Side-chain changes in a minibinder against a Bacillus cereus group DUF488 domain-containing protein

A binder at this site on the DUF488 domain-containing protein must cover a chemically mixed surface. Hydrophobic side chains lie beside exposed strand backbone and charged residues, and any polar group that gives up water on binding needs a suitable partner in return. The binder is an 80-residue helical miniprotein. All structures and binding effects here are computed rather than measured, reflecting how a structure prediction model judges the interface.

Target sequence: MNGTLYCVCISRIKDLPDIDLKFFAVRVKKFLPDGWEYIDSLAPSKRLFSDTQNFKKEGSWNEESFQKFYKPRFRDEITNNHQAKADLKRMVLELRSGKDVAFACYCGNHQICHRGIIGEIFENVGFQVIYI

Starting design: NLKRIIKILKLIIYLIKKQRGSEESIESLIRQLIKDMRRYKLSPKEIEKLVNVTVKEMGISKKQEKDLRRRIKKFMKKLK

Predicted structure:
């Protein structure tokens, strides 16, 4: 039986069960919780992160701008990044071994964040995903 | 599927039982629980049975159980 992927807001990691493989996937690392591995391959690029901040400053960051602008661009970045593919493979192998995996970002709302996109990718290939 | 629903429900109850978990964590889990229950078209009786069995297995207080059921009912109304 495959493990479960937890896509979690970093402020809520204390609410997780015990998990061995825990990725903190952000562009700007302000801190790294104990037992978490920092990866930037599955975080938005510097340019995409900057563009997102501009949407927020203009008051236009919402589900529509996420779906139309951010999501296709983030998917393209992952597709063209060999390290991203390697890190995704690490997650797949851990889940297939029956172990849980955690994937964290800063944003509190997975529906407008790259952790929601990662979760969707894993759901689409048949893994169980829980969002916190 | 039913395995995910049960896993989510157990996690919600665990957080309530230990008096842990942010409101946001519990809310996110309840929203997912309700969406799954609707996706698999669980009847009110099937939902009640799942909650009853899981509550009995996890061993929470009557007060905690009332809180859990109140939250589920609130979000079922919101997510219509």
């Amino acid at each position: 039986m495959n493990g479960t992927l937890y896509c979690v807001c970093i402020s809520r990691i204390k609410d997780l069960p015990d998990i061995d493989l825990k990725f903190f996937a952000v562009r700007v690392k302000k801190f790294l919780p104990d037992g978490w591995e920092y990866i930037d391959s599955l975080a938005p690029s510097k340019r995409l992160f900057s563009d997102t901040q501009n949407f927020k400053k203009e008051g236009s960051w919402n589900e529509e701008s996420f779906q139309k602008f951010y999501k296709p661009r983030f998917r393209d970045e992952i597709t063209n990044n060999h390290q991203a593919k390697a890190d995704l493979k690490r997650m797949v192998l851990e889940l297939r071994s029956g172990k849980d995996v955690a994937f964290a970002c800063y944003c509190g709302n997975h529906q407008i964040c790259h952790r929601g996109i990662i979760g969707e990718i894993f759901e689409n290939v048949g893994f169980q995903v829980i969002y916190i | 599927n039913l395995k995910r629903i049960i896993k989510i429900l157990k996690l919600i109850i665990y957080l309530i039982k230990k008096q842990r978990g942010s409101e946001e964590s519990i809310e996110s889990l309840i929203r997912q629980l309700i969406k799954d229950m609707r996706r698999y078209k669980l009847s009110p009786k099937e939902i009640e049975k799942l909650v009853n069995v899981t509550v009995k297995e996890m061993g929470i207080s009557k007060k905690q159980e009332k809180d859990l059921r109140r939250r589920i009912k609130k979000f079922m109304k919101k997510l219509k």

In the starting model, helix 1 of the binder lies against target M1, T4, D100 and the strand residues Q128 to I130, and reaches target D15. The following loop meets target K14 and D15, while helix 2 contacts target R12, D15, Y131 and I132. Each round changes the working design, the best binder found up to that point.

1. S22N changes a loop serine whose backbone hydrogen-bonds to target D15. The variant comes out about level in the prediction and is not kept. N22 makes the same bond, which needs no particular side chain. Binder E24 gains a salt bridge with target R12, perhaps offsetting the bonds that binder R20 and G21 lose to target K14 and D15.

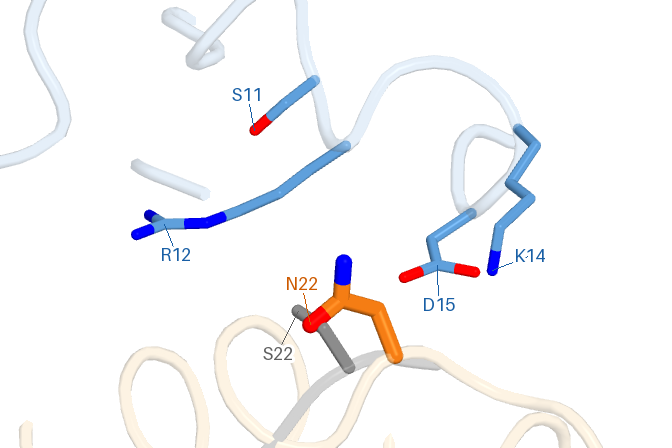
S22N near target S11, R12, K14 and D15; close-ups show the old side chain in gray, the new in orange and target residues in blue. The close-ups each come from a single predicted structure, whose polar contacts are dashed; the discussion ignores those that don't recur across predictions.

2. Y14H/K35T alters a helix 1 tyrosine with no persistent target contact and a helix 2 lysine that grazes target Q111. The pair is expected to help and enters the working design. Neither new residue holds a contact with the target. In the binder loop, S22 adds a hydrogen bond to target D15 and G21 loses its own. These contacts do not explain the gain or show which change is responsible.

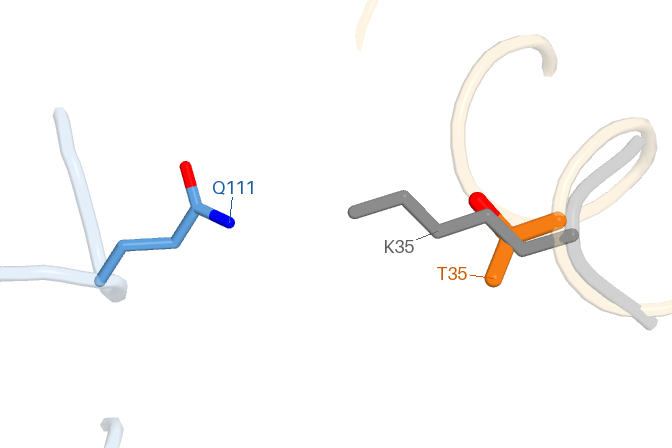
K35T with target Q111.

3. S28D replaces a helix 2 serine that hydrogen-bonds to the backbone of target Y131 and rests against target I132. The variant is predicted to bind more weakly, so serine stays. D28 exchanges those contacts for a salt bridge with target R12. In this setting, the ion pair probably does not repay the loss of a hydroxyl that fits the strand edge.

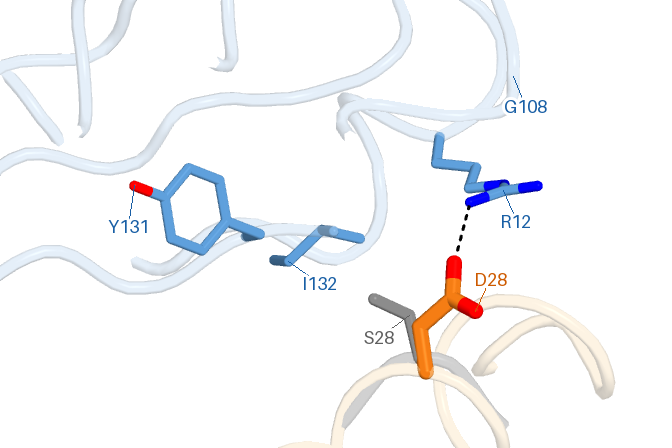
S28D among target R12, G108, Y131 and I132.

4. R4N shortens a helix 1 arginine that lies against target Q128 and bonds to the backbone of target V129. Predicted binding is essentially unchanged, and arginine is retained. N4 still contacts Q128 and forms a backbone hydrogen bond with it, while binder K7 shifts its packing from target I130 to target T4. The long cationic side chain appears replaceable.

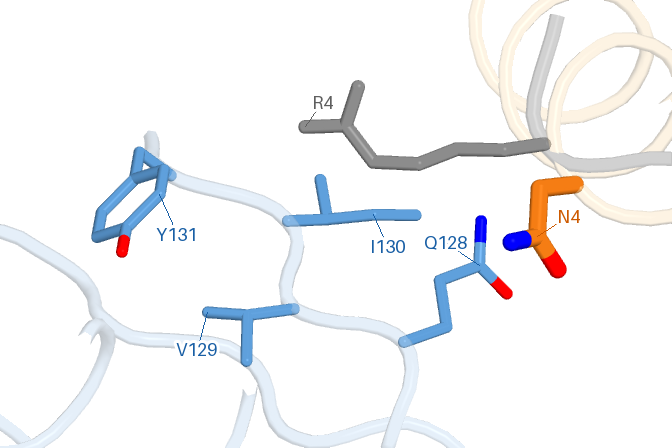
R4N beside target Q128, V129, I130 and Y131.

5. R4A/K7R/S22K/Q32R spans the interface. Binder R4 contacts target Q128 and V129, K7 contacts target T4 and I130, S22 bonds to target D15, and Q32 in helix 2 lies against target Y131 and bonds to its backbone. The combination is strongly disfavored by the calculation and is discarded. The model cannot place this binder reliably, so its contacts are unknown. Disturbing several hydrogen bonds together is a plausible cause, but no single change can be blamed.

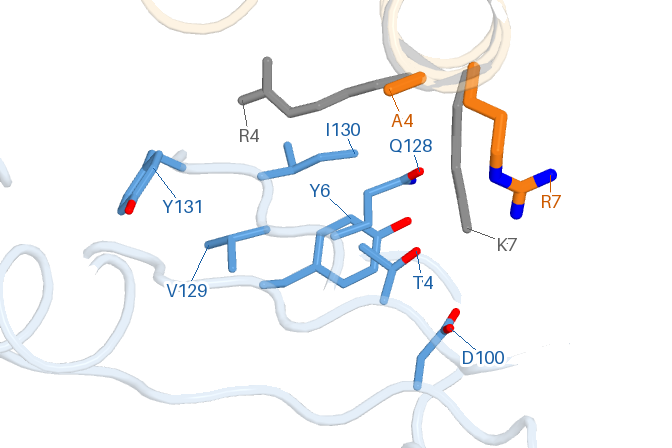
K7R and R4A overlaid on the earlier pose, near target T4, D100, Q128 and I130.

6. K3I/R4M puts hydrophobic residues at the start of helix 1, where K3 touches target M1 and R4 meets target Q128 and V129. The calculation shows no clear preference, and the working design stands. I3 makes no lasting contact, whereas M4 lies along target Q128, V129 and I130. Binder Q32 gains a bond to the V129 backbone but stops packing against target Y131. Gains and losses may roughly cancel.

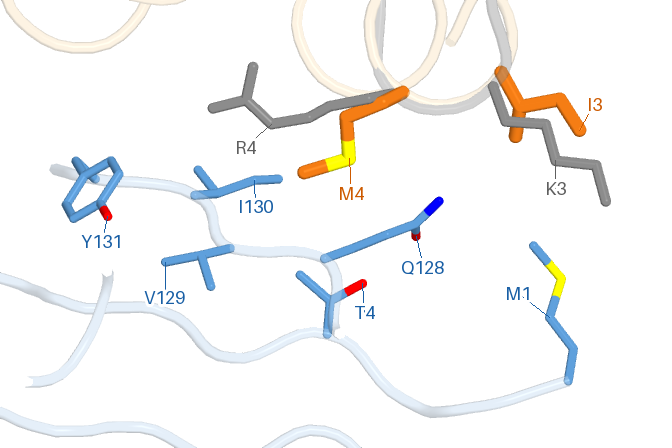
R4M and K3I with target M1, T4 and Q128 to Y131.

7. R4T places a small, branched residue where arginine contacts target Q128 and the V129 backbone. This variant is predicted to bind more tightly and becomes the working design. The new threonine hydrogen-bonds to Q128, and binder Q32 now bonds to the V129 backbone and packs against target I130. Since asparagine and methionine are neutral in earlier rounds, the benefit probably reflects the particular fit of threonine more than the removal of arginine.

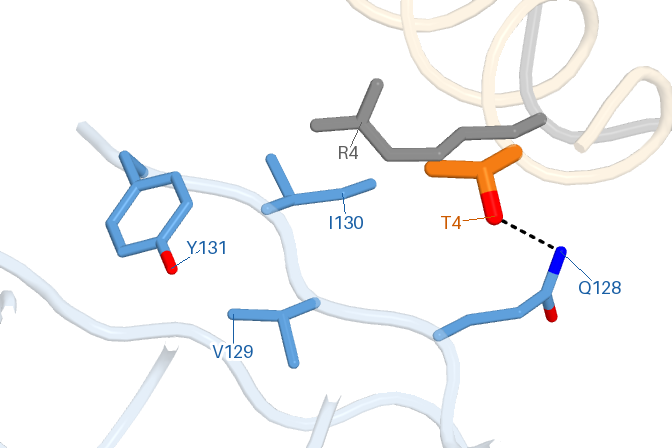
R4T beside target Q128, V129, I130 and Y131.

8. T4F/I8Y/S28D/L29V changes both contacting helices. Binder T4 bonds to target Q128, I8 packs against target I130, S28 bonds to the backbone of target Y131, and S28 and L29 both touch target I132. The set comes out ahead in the prediction and is carried forward whole. F4 lies against Q128 and makes a backbone hydrogen bond with it, Y8 keeps the I130 contact, D28 pairs with target R12, and V29 only brushes I130 and I132. Binder K7 gives up its bond to target T4 and its I130 contact, gaining a salt bridge with target D100 and packing against Q128. Binder K3 picks up target M1, while E24 eases off R12. S28D hurts on its own in round 3, so its companions may either outweigh its cost or create a setting that suits it.

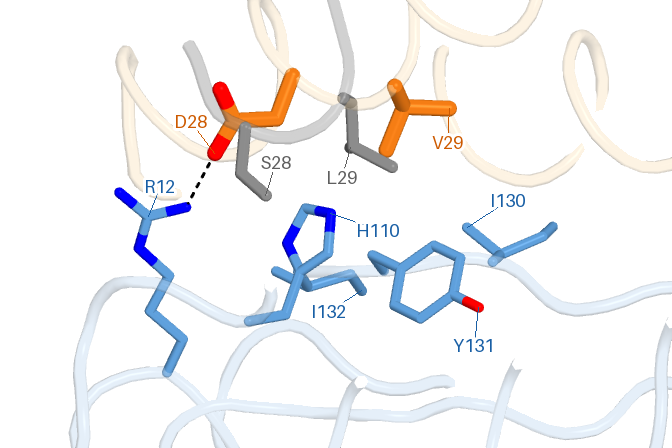
S28D and L29V with target R12, H110, I130, Y131 and I132.

9. L11V trims a helix 1 leucine that sits against target Y6 and I130. The change is expected neither to help nor to hurt, and leucine remains. V11 reaches Y6 but not I130, while binder V29 settles against target I132, possibly making up the lost hydrophobic contact.

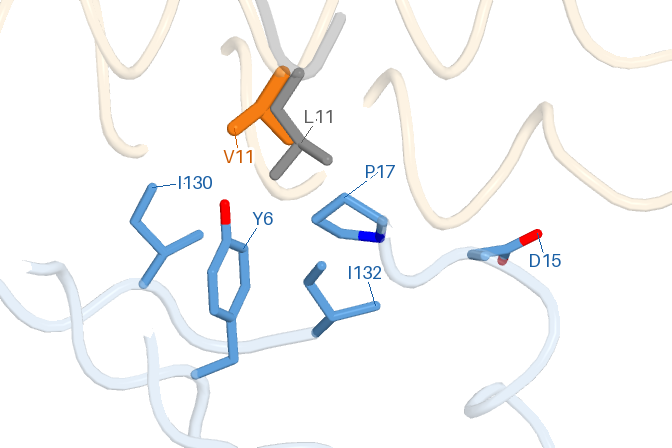
L11V near target Y6, D15, P17, I130 and I132.

10. K3F/F4L/S25H/V29S replaces K3 at target M1, F4 at target Q128, V29 at the margin of target I130 and I132, and S25, which touches and hydrogen-bonds to target D15. By the model, this variant is far less likely to bind, and it is dropped. No dependable binding geometry emerges. Histidine may be too bulky beside D15, and serine removes nonpolar surface near the target isoleucines, but these effects are not separated from the helix 1 changes.

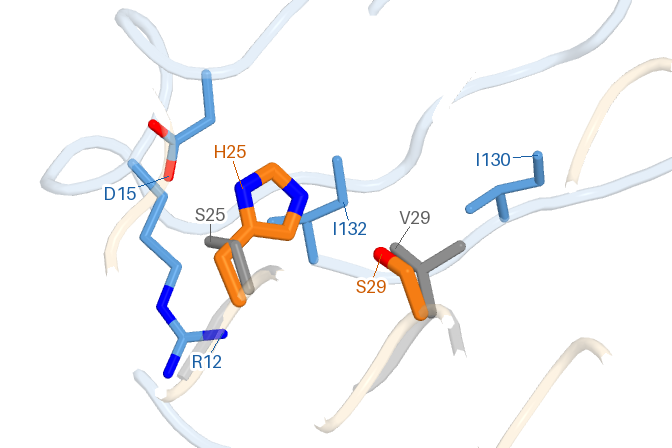
S25H and V29S overlaid on the earlier pose, with target R12, D15, I130 and I132.

11. K7R/Q64E changes the lysine that lies against target T4 and Q128 and pairs with target D100, along with a helix 4 glutamine lacking regular target contact. The pair is expected to hurt and is not adopted. R7 keeps the salt bridge and the Q128 contact and hydrogen-bonds to target T4, while E64 stays off the interface. The contacts offer no clear explanation, and either change could be responsible.

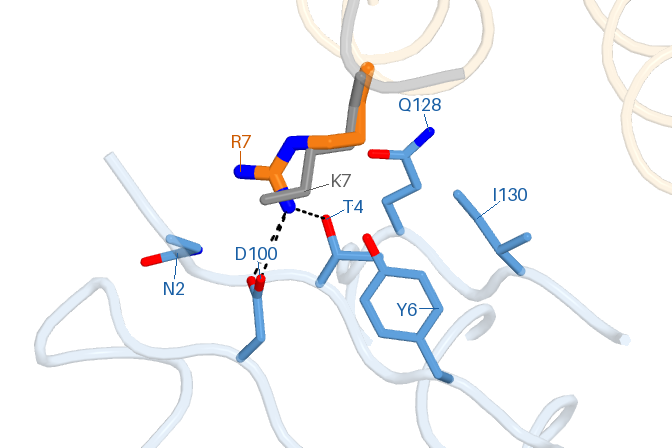
K7R among target N2, T4, Y6, D100, Q128 and I130.

12. K3R/Y8K/L15P/E24G alters residues that touch target M1, I130, D15 and, only lightly, R12, respectively. The variant falls far behind in the prediction and is set aside. Its position on the target is too uncertain to assign contacts. Proline and glycine both tend to destabilize helices, and lysine would bring a charge to the hydrophobic I130, so several causes are plausible.

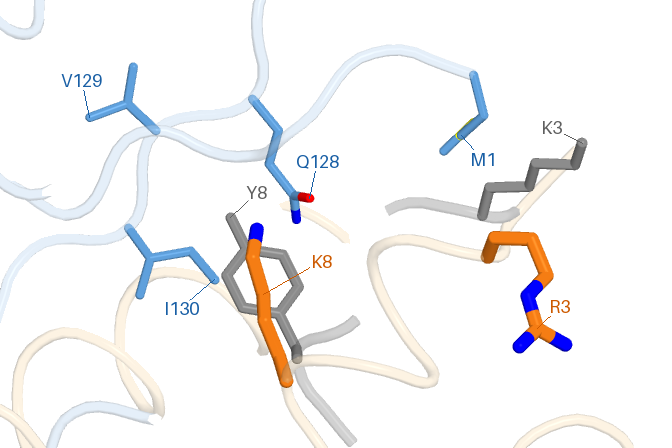
Y8K and K3R overlaid on the earlier pose, with target M1, Q128, V129 and I130.

13. K7R/L15A/E24R/Q32E changes K7 at target T4, D100 and Q128, L15 at target D15, E24 near target R12, and Q32 at target Y131. The variant is predicted to bind much more weakly, leaving the working design in place. The model finds no trustworthy arrangement of the complex. Alanine offers less packing surface, R24 could repel R12, and glutamate lacks the amide with which glutamine can donate a hydrogen bond to backbone. Any of these might contribute.

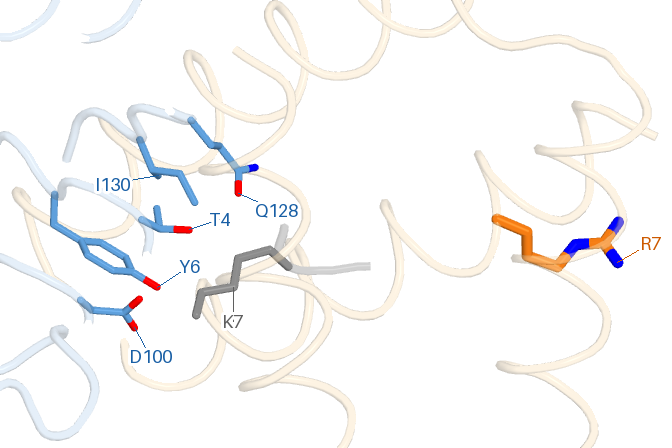
K7R overlaid on the earlier pose, with target T4, Y6, D100, Q128 and I130.

14. Y8V/L15I/S22N/Q32F replaces Y8 at target I130, L15 and S22 at target D15, and the glutamine bonded to the backbone of target Y131. The calculation disfavors this set by a wide margin, and it is not kept. The binder shifts on the target. V8 and I15 retain their partners, but N22 disengages and F32 only skims target H110 and Y131. Binder F4 and S25 lose their bonds to target Q128 and D15, although F4, K7 and V29 gain some other contacts. Phenylalanine cannot replace the amide's hydrogen bond, which makes Q32F a reasonable suspect, though it is not tested alone.

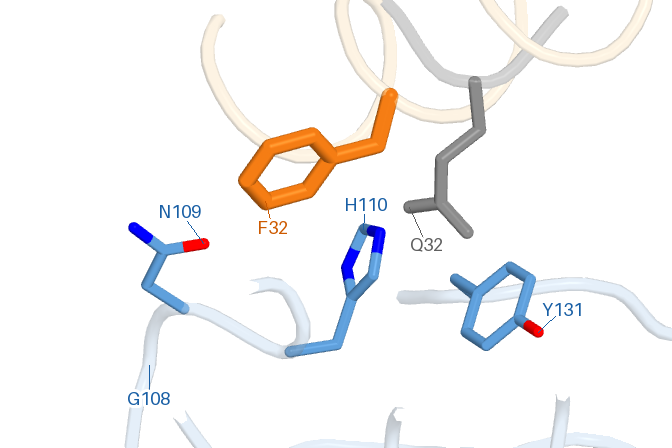
Q32F with target G108, N109, H110 and Y131, the earlier binder overlaid on the variant's pose.

15. F4Q substitutes a polar amide for the ring that lies against target Q128. The variant is less likely to bind, by the model, and phenylalanine stays. Q4 preserves both the packing and the backbone hydrogen bond with Q128, so the contact pattern does not account for the loss. The broad, rigid ring may simply cover this surface better than a flexible side chain.

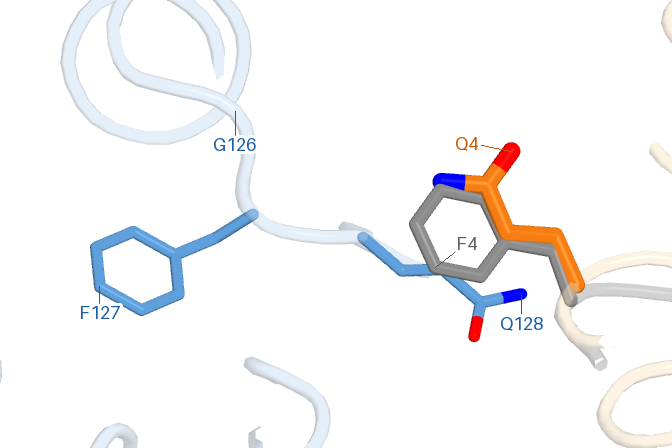
F4Q beside target G126, F127 and Q128.

16. K41G removes the side chain of a binder loop residue that has no sustained contact with the target. The prediction is about even, and the change is not taken up. G41 is likewise away from the interface, which probably explains the indifference.

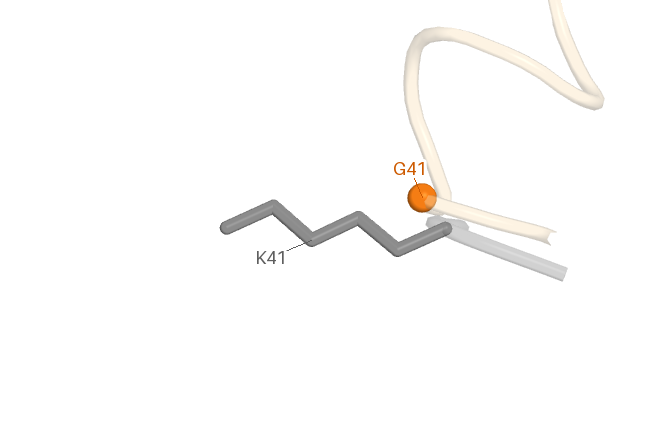
K41G, with no target residue near enough to be drawn.

The best design overall is the one from round 8. It differs from the start by R4F/I8Y/Y14H/S28D/L29V/K35T, is predicted to bind much more tightly, and has a confidently modelled interface.

Final design: NLKFIIKYLKLIIHLIKKQRGSEESIEDVIRQLITDMRRYKLSPKEIEKLVNVTVKEMGISKKQEKDLRRRIKKFMKKLK

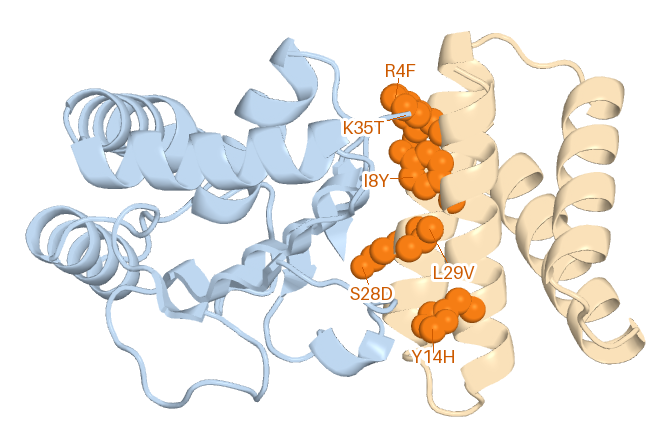
The final complex, with the target in pale blue, the binder in pale orange and side chains that differ from the start as orange spheres.

The predictions favor a binder whose helix 1 covers the target strands with largely nonpolar side chains. At binder position 4, facing target Q128, phenylalanine is preferred to glutamine, and threonine to arginine in an earlier setting. Binder Y8 and L11 cover target I130, with L11 also reaching target Y6, and valine is tolerated at position 11. Lysine at position 7 supplies a salt bridge to target D100, and K3 rests against target M1. Further along, binder L15 meets target D15 and K18 bonds to the backbone of target K14.

In the loop and helix 2, the favored contacts are mostly polar. The binder backbone at position 22 and a small hydroxyl at position 25 engage target D15, and glutamine at position 32 bonds to the backbone of target Y131. Aspartate at position 28 pairs with target R12, but is favored only together with the changes at positions 4, 8 and 29. The predictions argue against replacing several established contacts at once with chemically dissimilar residues. Likely liabilities, each seen only in combination, are a charge at position 8, bulk at position 25, loss of the amide at position 32, and proline or glycine within the contacting helices.